Student: The target is ADP-ribose pyrophosphatase from Methanocella: MAVRFIVGCGAIVVGKDKKMLMVRQMVGYWAGRWIFPGGKLEMGETLEAAARREVLEETGCRFETVRQIGAYVSYDPDTTFEKQVVLVYYLGNYSGGTLVVGEGVIDSGWFSVDEIEAMAAKGEVPAILLKVMKDALYDQ

The starting antibody Fv, numbered sequentially along each chain, is: VH: QVQLVQSGAEVKKPGASVKVSCKAFGYTFTKYIIHWVRQAPGQGLEWVGWIDPDDGSTKYAQKFQGRVTMTRDTSISTAYMELSRLRSDDTAVYYCARTYDSDGSGLLLVWGQGTMVTVSS VL: DIQMTQSPSSVSASVGDRVTIACRASQDIGYNLNWYQQRPGKAPQLLIYAAFALHSGVPSRFSGSGSGTDFTLTINSLQPEDFATYYCQQAFKTPLTFGGGTKLEIK

Predicted structure:
């Protein structure tokens, strides 16, 4: 069976009081955990367009891109087939839209850096995303 | 309406093969993984395997490796499970189930009605 | 493979009762646990996913809790339509595995 590579695109969207937009994952390895909104790159999309589309679909929110944070590798234990996930994240500023619980997620909300760190300590946010957040804040 | 409709009940002798069909309605067939799960009379649920209708790739539970073949026909939105060299303990209801998501998570959202396969001498 | 141990195998209860069903995984599966309801002669139907999230249309008397290895399905104020068999299922990795089931019968 061939190993598949999947490109995931998402964003850290910073809003009022420097809170960050998060969603609670519905399915997959991180089901039930809080993550930054994002999803699979589709054929014909740019990386930034995919991040914007997924944020909008999952949360109802739009953002103005500040920069690309970076690319990260995550191994996702295969519930149907083995895959390697490449995660590309953008940093953005909230620019509009009313927060909803959108497609493919259980919940959505705005969280401070301190709240996200506390959640990660409890296993509610994957450790790799704490690294992404720190890269966004301290690696300009 | 998203729906999976399976072929009718089958009665087989030991050593025969059976091919169960699962026709998809109301969604893009190639976008979602199809799992097969069986249930012997009065027993629990047992995973048989999955097929990705997009490229035809499969994964089977080890106990069925070498006896099960899963295929699909995208032109009629239909998945198939064929089980060969049948034995009496293959008597079960066979379900197809579609995943919630296109990446094939283990969340089995839409179930077919089941196909009873009876293997008796 | 991940073993799923479900208890009790059956429970007898009355309308209005509170029923609790336990499910244990042989290894940490995070929140990757689903609950299904199966009525006699019917296919299983999704009840709860991600250990705690109710599927659309599922009454609020159903709740799920737990993470890691220990999980619970609770039915508050049992109704006549709740007499069925309940299965937990891990969605962490293949092979997908199910608990042995809990048959809920009317007392």
């Amino acid at each position: 069976m061939a190993v598949r590579f999947i490109v995931g695109c998402g964003a850290i969207v910073v809003g009022k009081d420097k809170k960050m937009l998060m969603v609670r994952q519905m399915v997959g390895y991180w089901a039930g955990r809080w993550i930054f909104p994002g999803g699979k790159l589709e054929m014909g999309e740019t990386l930034e367009a995919a991040a914007r589309r997924e944020v909008l679909e999952e949360t109802g929110c739009r953002f103005e891109t500040v920069r690309q944070i970076g690319a990260y590798v995550s191994y996702d234990p295969d519930t149907t087939f083995e895959k390697q996930v490449v995660l590309v994240y953008y940093l953005g500023n909230y620019s509009g839209g009313t927060l909803v619980v959108g497609e493919g997620v259980i919940d959505s909300g705005w969280f401070s850096v301190d709240e996200i760190e506390a959640m990660a300590a409890k296993g509610e946010v994957p450790a790799i995303l704490l690294k992404v957040m720190k890269d966004a804040l301290y690696d300009q | 309406q998203v729906q999976l409709v399976q072929s009718g009940a089958e009665v087989k002798k030991p050593g025969a093969s059976v091919k169960v069909s699962c026709k998809a309605f109301g969604y893009t067939f190639t976008k979602y993984i199809i799992h097969w799960v069986r249930q012997a009379p009065g027993q629990g649920l047992e995973w048989v395997g999955w097929i990705d209708p997009d490229d035809g790739s499969t994964k089977y539970a080890q106990k069925f490796q070498g006896r099960v073949t899963m295929t699909r026909d995208t032109s009629i939105s239909t998945a198939y499970m064929e089980l060969s060299r049948l034995r009496s303990d293959d008597t079960a209801v066979y379900y197809c189930a579609r995943t919630y998501d296109s990446d094939g998570s283990g969340l089995l959202l839409v179930w077919g009605q089941g196909t009873m396969v009876t293997v008796s001498s | 493979d991940i073993q799923m141990t479900q208890s009790p195998s059956s429970v007898s209860a009355s309308v209005g009762d509170r029923v609790t069903i336990a499910c244990r995984a042989s290894q940490d599966i995070g929140y990757n646990l689903n609950w299904y309801q199966q009525r006699p002669g019917k296919a299983p139907q999704l009840l709860i996913y991600a250990a705690f999230a109710l599927h659309s249309g599922v009454p609020s008397r159903f709740s799920g809790s737990g993470s890691g290895t220990d999980f619970t399905l609770t039915i508050n104020s049992l109704q006549p339509e709740d007499f069925a068999t309940y299965y937990c299922q891990q969605a962490f990795k293949t092979p997908l595995t199910f608990g042995g089931g809990t048959k809920l019968e009317i007392k």

Tutor: All structures and outcomes here are computed predictions, not measurements.

Student: Were the binder to carry A to F at VL position 50, how would it fare?

Tutor: Likely far worse than the start. VL A50 sits just within reach of target M26, G32 and I106, and the mutant has no reliable pose. A ring probably overfills that space.

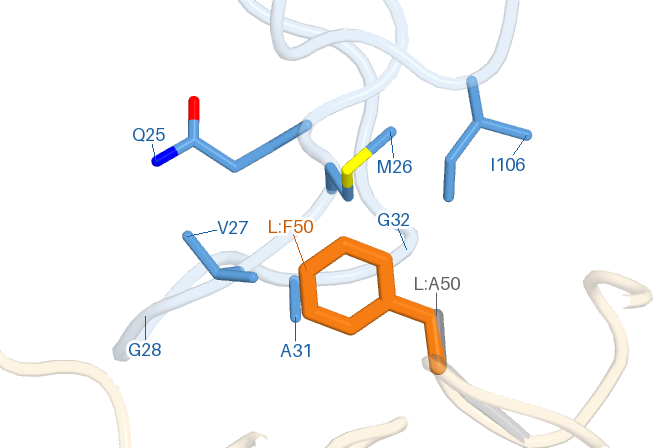
VL A to F at position 50, overlaid on the earlier pose near target M26, G32 and I106, with the old side chain gray, the new orange and the target blue. In every panel, a dashed line is a polar contact in that particular model; the description keeps to bonds found in a majority of the models.

Student: If we introduced VH D to Q at position 55 and G to F at 106, plus VL G to D at 30 and T to L at 94, should we expect improvement?

Tutor: No, expect a steep decline. VH D55 normally forms a salt bridge with target R4, which neutral glutamine cannot reproduce, and VL T94 rests against target T80. The mutant cannot be placed confidently, and no single mutation can be blamed.

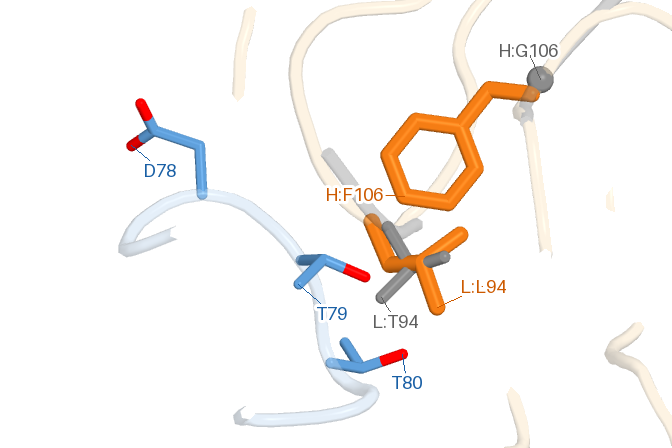
VL T to L at position 94 and VH G to F at 106, beside target D78, T79 and T80.

Student: Does I to R at VH position 33, with L to Q at VL position 96, sacrifice binding strength?

Tutor: Yes, predicted strength falls. Both original residues only graze the target. VH R33 gains a salt bridge to target E82 and VL Q96 meets target T80, but VH W50 loses its hydrogen bond to the target's T80 backbone and its packing against F81. Such losses may outweigh the gains.

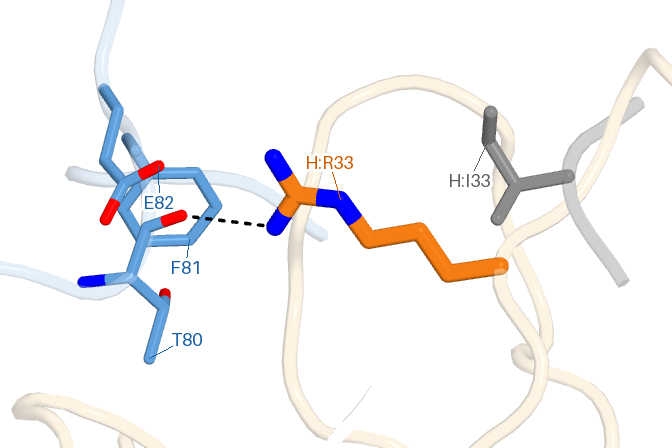
VH I to R at position 33, beside target T80, F81 and E82.

Student: How would the binder fare with Y to R at VH position 100?

Tutor: Likely far worse. VH Y100 lies against target M26 and V27, and with arginine no dependable pose emerges. That hydrophobic patch presumably suits a ring better than a charge.

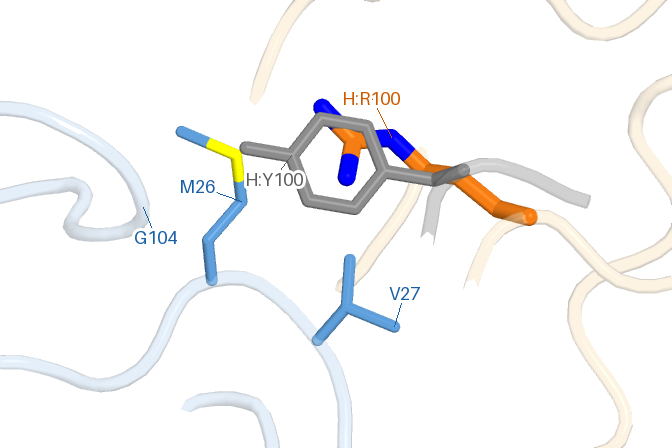
VH Y to R at position 100, beside target M26 and V27.

Student: Should we expect improvement from VH D to I at position 103, G to T at 104 and S to F at 105, plus VL N to T at 32?

Tutor: No, expect a large decline. Originally, VH D103 pairs with target K40, the VH G104 backbone hydrogen-bonds to target T79 and T80, and VH S105 touches target V27. VL N32 hydrogen-bonds to the backbone of target G28 and Y29. Disturbing so much polar contact may be costly, but the mutant's pose is too uncertain to tell.

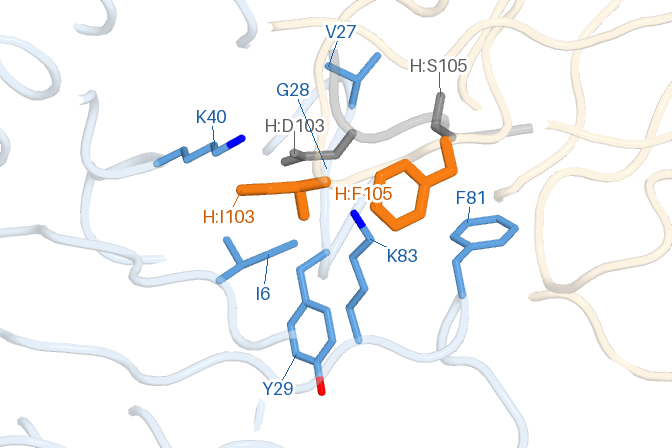
VH D to I at position 103 and S to F at 105, near target V27, K40 and F81.

Student: Does S to Y at VH position 57 sacrifice strength?

Tutor: No, predicted strength improves, and this mutant replaces the start as the working design. Serine scarcely reaches target R4, whereas tyrosine packs against target M1 and R4 and hydrogen-bonds to E82. VH K59 also gains a salt bridge to target E82. The longer side chain seems to span a gap.

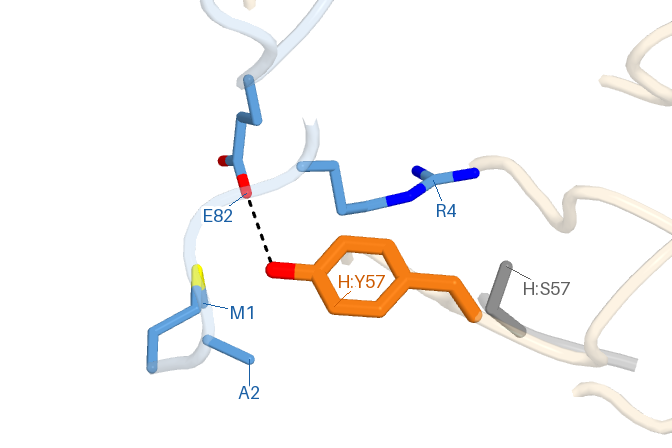
VH S to Y at position 57, beside target M1, R4 and E82.

Student: Were it to carry VH I to A at position 33, Y to N at 57 and G to D at 104, plus VL Y to M at 31, how would it fare?

Tutor: Likely far worse than the working design. VH N57 keeps only a faint touch on target R4, and VL M31 holds target G32 but lets go of R33. Contacts at the other mutated positions hardly change, so the missing tyrosines are plausible, unproven causes.

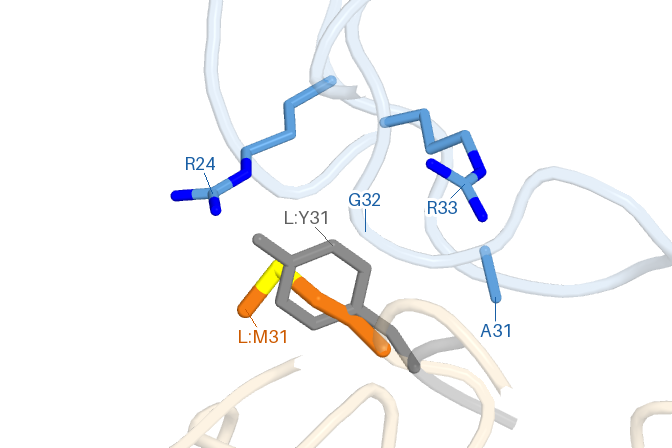
VL Y to M at position 31, beside target G32 and R33.

Student: If we introduced G to I at VH position 104, should the binder improve?

Tutor: No, expect no meaningful change, so glycine stays. It only brushes target T80 and F81, while isoleucine nestles against I6, Y29 and T80. However, VH Y57 loses its hydrogen bond to target E82 and VH D103 its packing against target F81, perhaps cancelling the benefit.

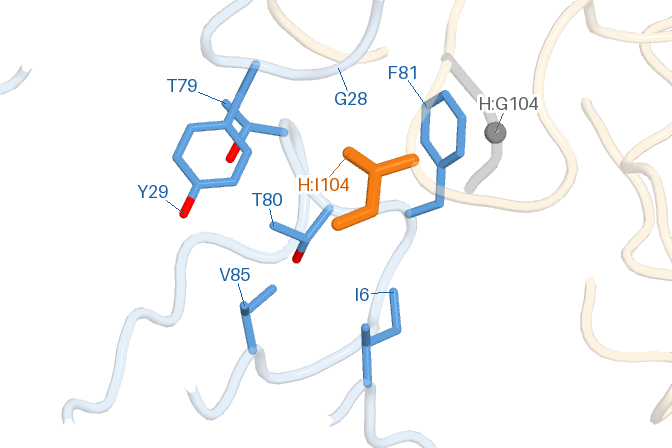
VH G to I at position 104, among target I6, Y29 and T80.

Student: Does S to W at VH position 102, with T to Y at VL position 94, cost strength?

Tutor: Yes, modelled strength drops. VH W102 presses against target I6 and K40, where serine made little contact, while VL Y94 still meets target T80. The salt bridge from VH D103 to target K40 disappears, suggesting that packing is a poor substitute for charge pairing here.

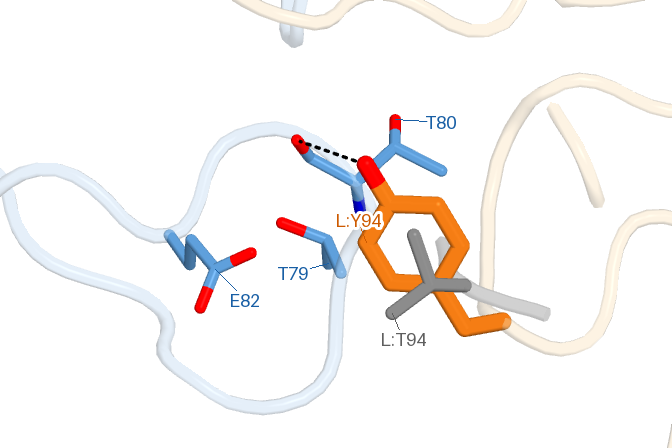
VL T to Y at position 94, beside target T79, T80 and E82.

Student: How would VL A to Y at position 50 and A to H at 91 fare together?

Tutor: Likely far worse. The alanines sit lightly against the target, VL A50 by M26 and VL A91 by T80, and the mutant has no convincing pose. This echoes the phenylalanine at VL position 50, though histidine may contribute.

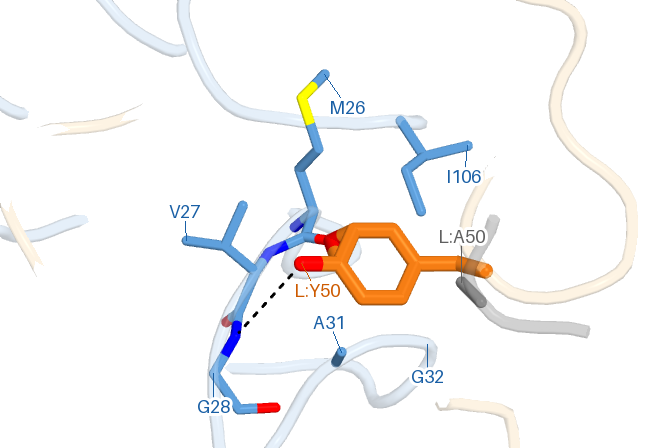
VL A to Y at position 50, near target M26, G32 and I106.

Student: Should we expect a gain from Y to H at VL position 31?

Tutor: No, expect a decline. Tyrosine covers target G32 and R33, but histidine, like methionine earlier, keeps only G32. The larger ring probably provides a face for the arginine to lie against.

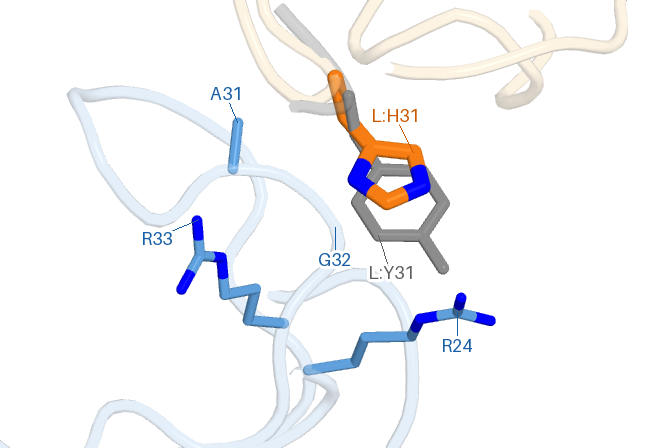
VL Y to H at position 31, beside target G32 and R33.

Student: Does Y to R at VL position 49 sacrifice strength?

Tutor: Yes, binding is predicted to weaken. This framework tyrosine contacts target M26 and I106, and arginine retains only M26. A charge likely sits poorly beside these nonpolar side chains.

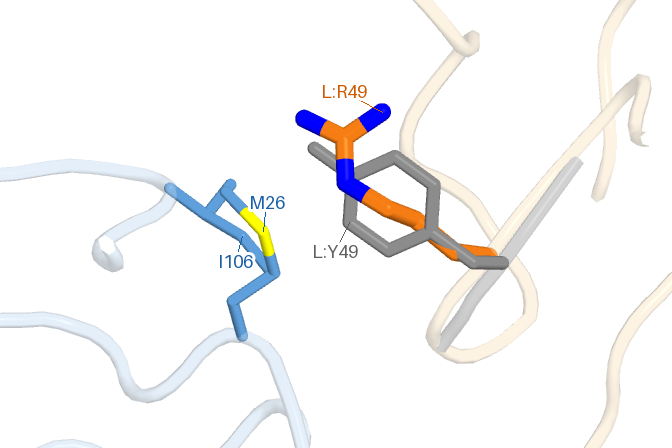
VL Y to R at position 49, beside target M26 and I106.

Student: Were VL to carry G to Y at position 30 and A to S at 53, how would the binder fare?

Tutor: Likely better, and both mutations join VH Y57 in the working design. VL G30 has no lasting contact, but tyrosine there leans on target R33, while VL S53 loosens alanine's contact with target I106. The new ring is the likelier contributor, although neither mutation appears alone.

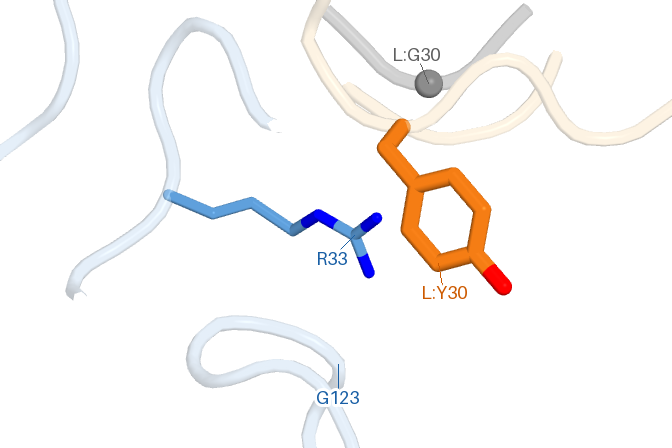
VL G to Y at position 30, beside target R33 and G123.

Student: If we introduced S to K at VH position 105 and T to Y at VL position 94, should we expect improvement?

Tutor: No, expect a sharp decline. VH S105 skims target V27, G28 and T80, whereas lysine skims T80, E82 and K83. VL Y94 stays against target T80. Elsewhere, hydrogen bonds vanish from VH Y57 to target E82 and from VL N32 to target Y29, so the added bulk may unsettle neighbouring loops.

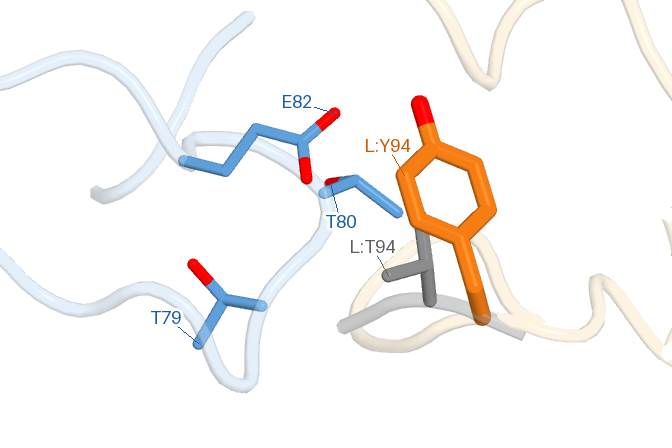
VL T to Y at position 94, near target T79, T80 and E82.

Student: Does L to D at VH position 107, with Y to F at VL position 49, sacrifice strength?

Tutor: No, predicted strength is preserved, though neither is carried forward. VH D107 largely gives up leucine's packing against target V27, and VL F49 keeps target M26 but loses I106. New contacts, VL Y31 with target E124 and VL A50 with target A31, may compensate. Losing target I106 therefore may not by itself explain the decline with VL R49.

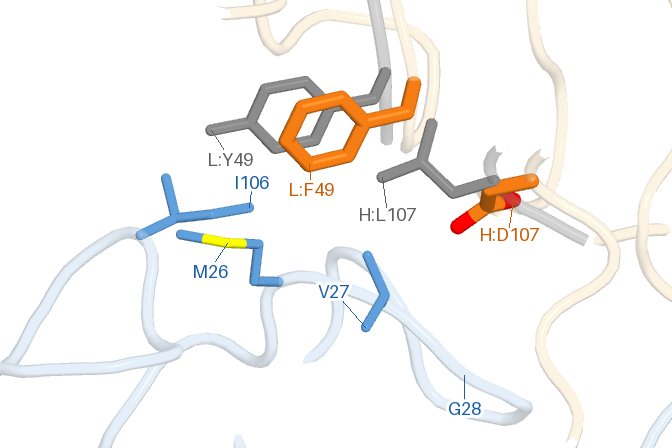
VL Y to F at position 49 and VH L to D at 107, near target M26, V27 and I106.

Student: How would the binder fare with VH D to S at position 52, T to D at 99 and S to D at 102, plus VL A to S at 91?

Tutor: Likely better than the working design, and all are kept. VH D102 turns a hydrogen bond with target K40 into a salt bridge, VH D103 gains one with target K83, and VL S91 adds a backbone hydrogen bond with target T80. VH S52 gives up the salt bridge to target R4, and VH D99 makes no stable contact. Better charge matching at the lysines is plausible, but the credit cannot be divided.

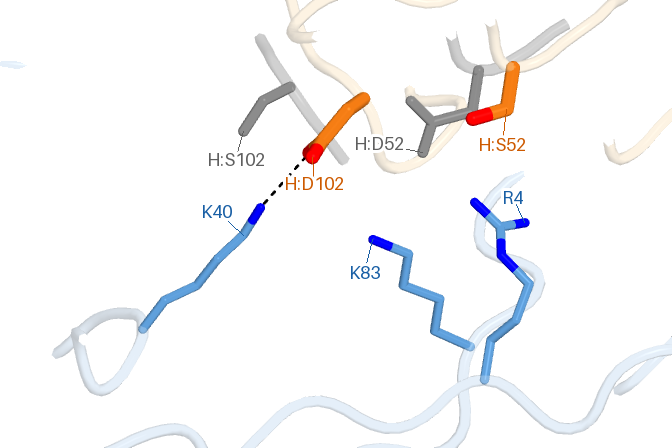
VH S to D at position 102 and D to S at 52, near target R4, K40 and K83.

Student: Which design is best overall?

Tutor: That one, predicted to be far better than the start, with a confidently modelled interface. It carries VH S52, Y57, D99 and D102, and VL Y30, S53 and S91: VH: QVQLVQSGAEVKKPGASVKVSCKAFGYTFTKYIIHWVRQAPGQGLEWVGWISPDDGYTKYAQKFQGRVTMTRDTSISTAYMELSRLRSDDTAVYYCARDYDDDGSGLLLVWGQGTMVTVSS VL: DIQMTQSPSSVSASVGDRVTIACRASQDIYYNLNWYQQRPGKAPQLLIYAAFSLHSGVPSRFSGSGSGTDFTLTINSLQPEDFATYYCQQSFKTPLTFGGGTKLEIK

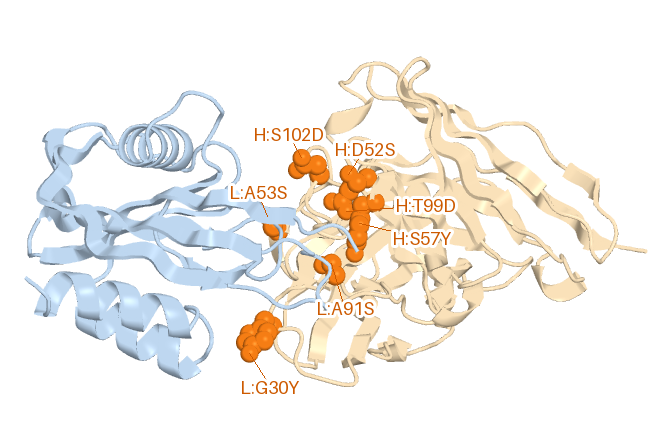
The final complex, target pale blue and binder pale orange, with side chains that differ from the start as orange spheres.

Student: What does this target want from a binder?

Tutor: The predictions favor acids facing its lysines, with VH D102 and D103 at target K40 and the latter also at K83. VH D55, Y57 and K59 supply an acid, a hydrogen-bonding ring and a base around target R4 and E82.

They also favor aromatic rings: VH Y100 and VL Y49 on the target's hydrophobic M26, V27 and I106, and VL Y30 and Y31 against target R33. Compact residues provide hydrogen bonds, VL N32 to target G28, and VH G104 and VL S91 to target T80, although isoleucine is tolerated at VH 104.

They disfavor a large ring at VL 50, arginine at VH 100 or VL 49, and histidine at VL 31. Bulk at VH 102, VH 105 or VL 94 also looks risky, though that evidence comes only from combined mutations.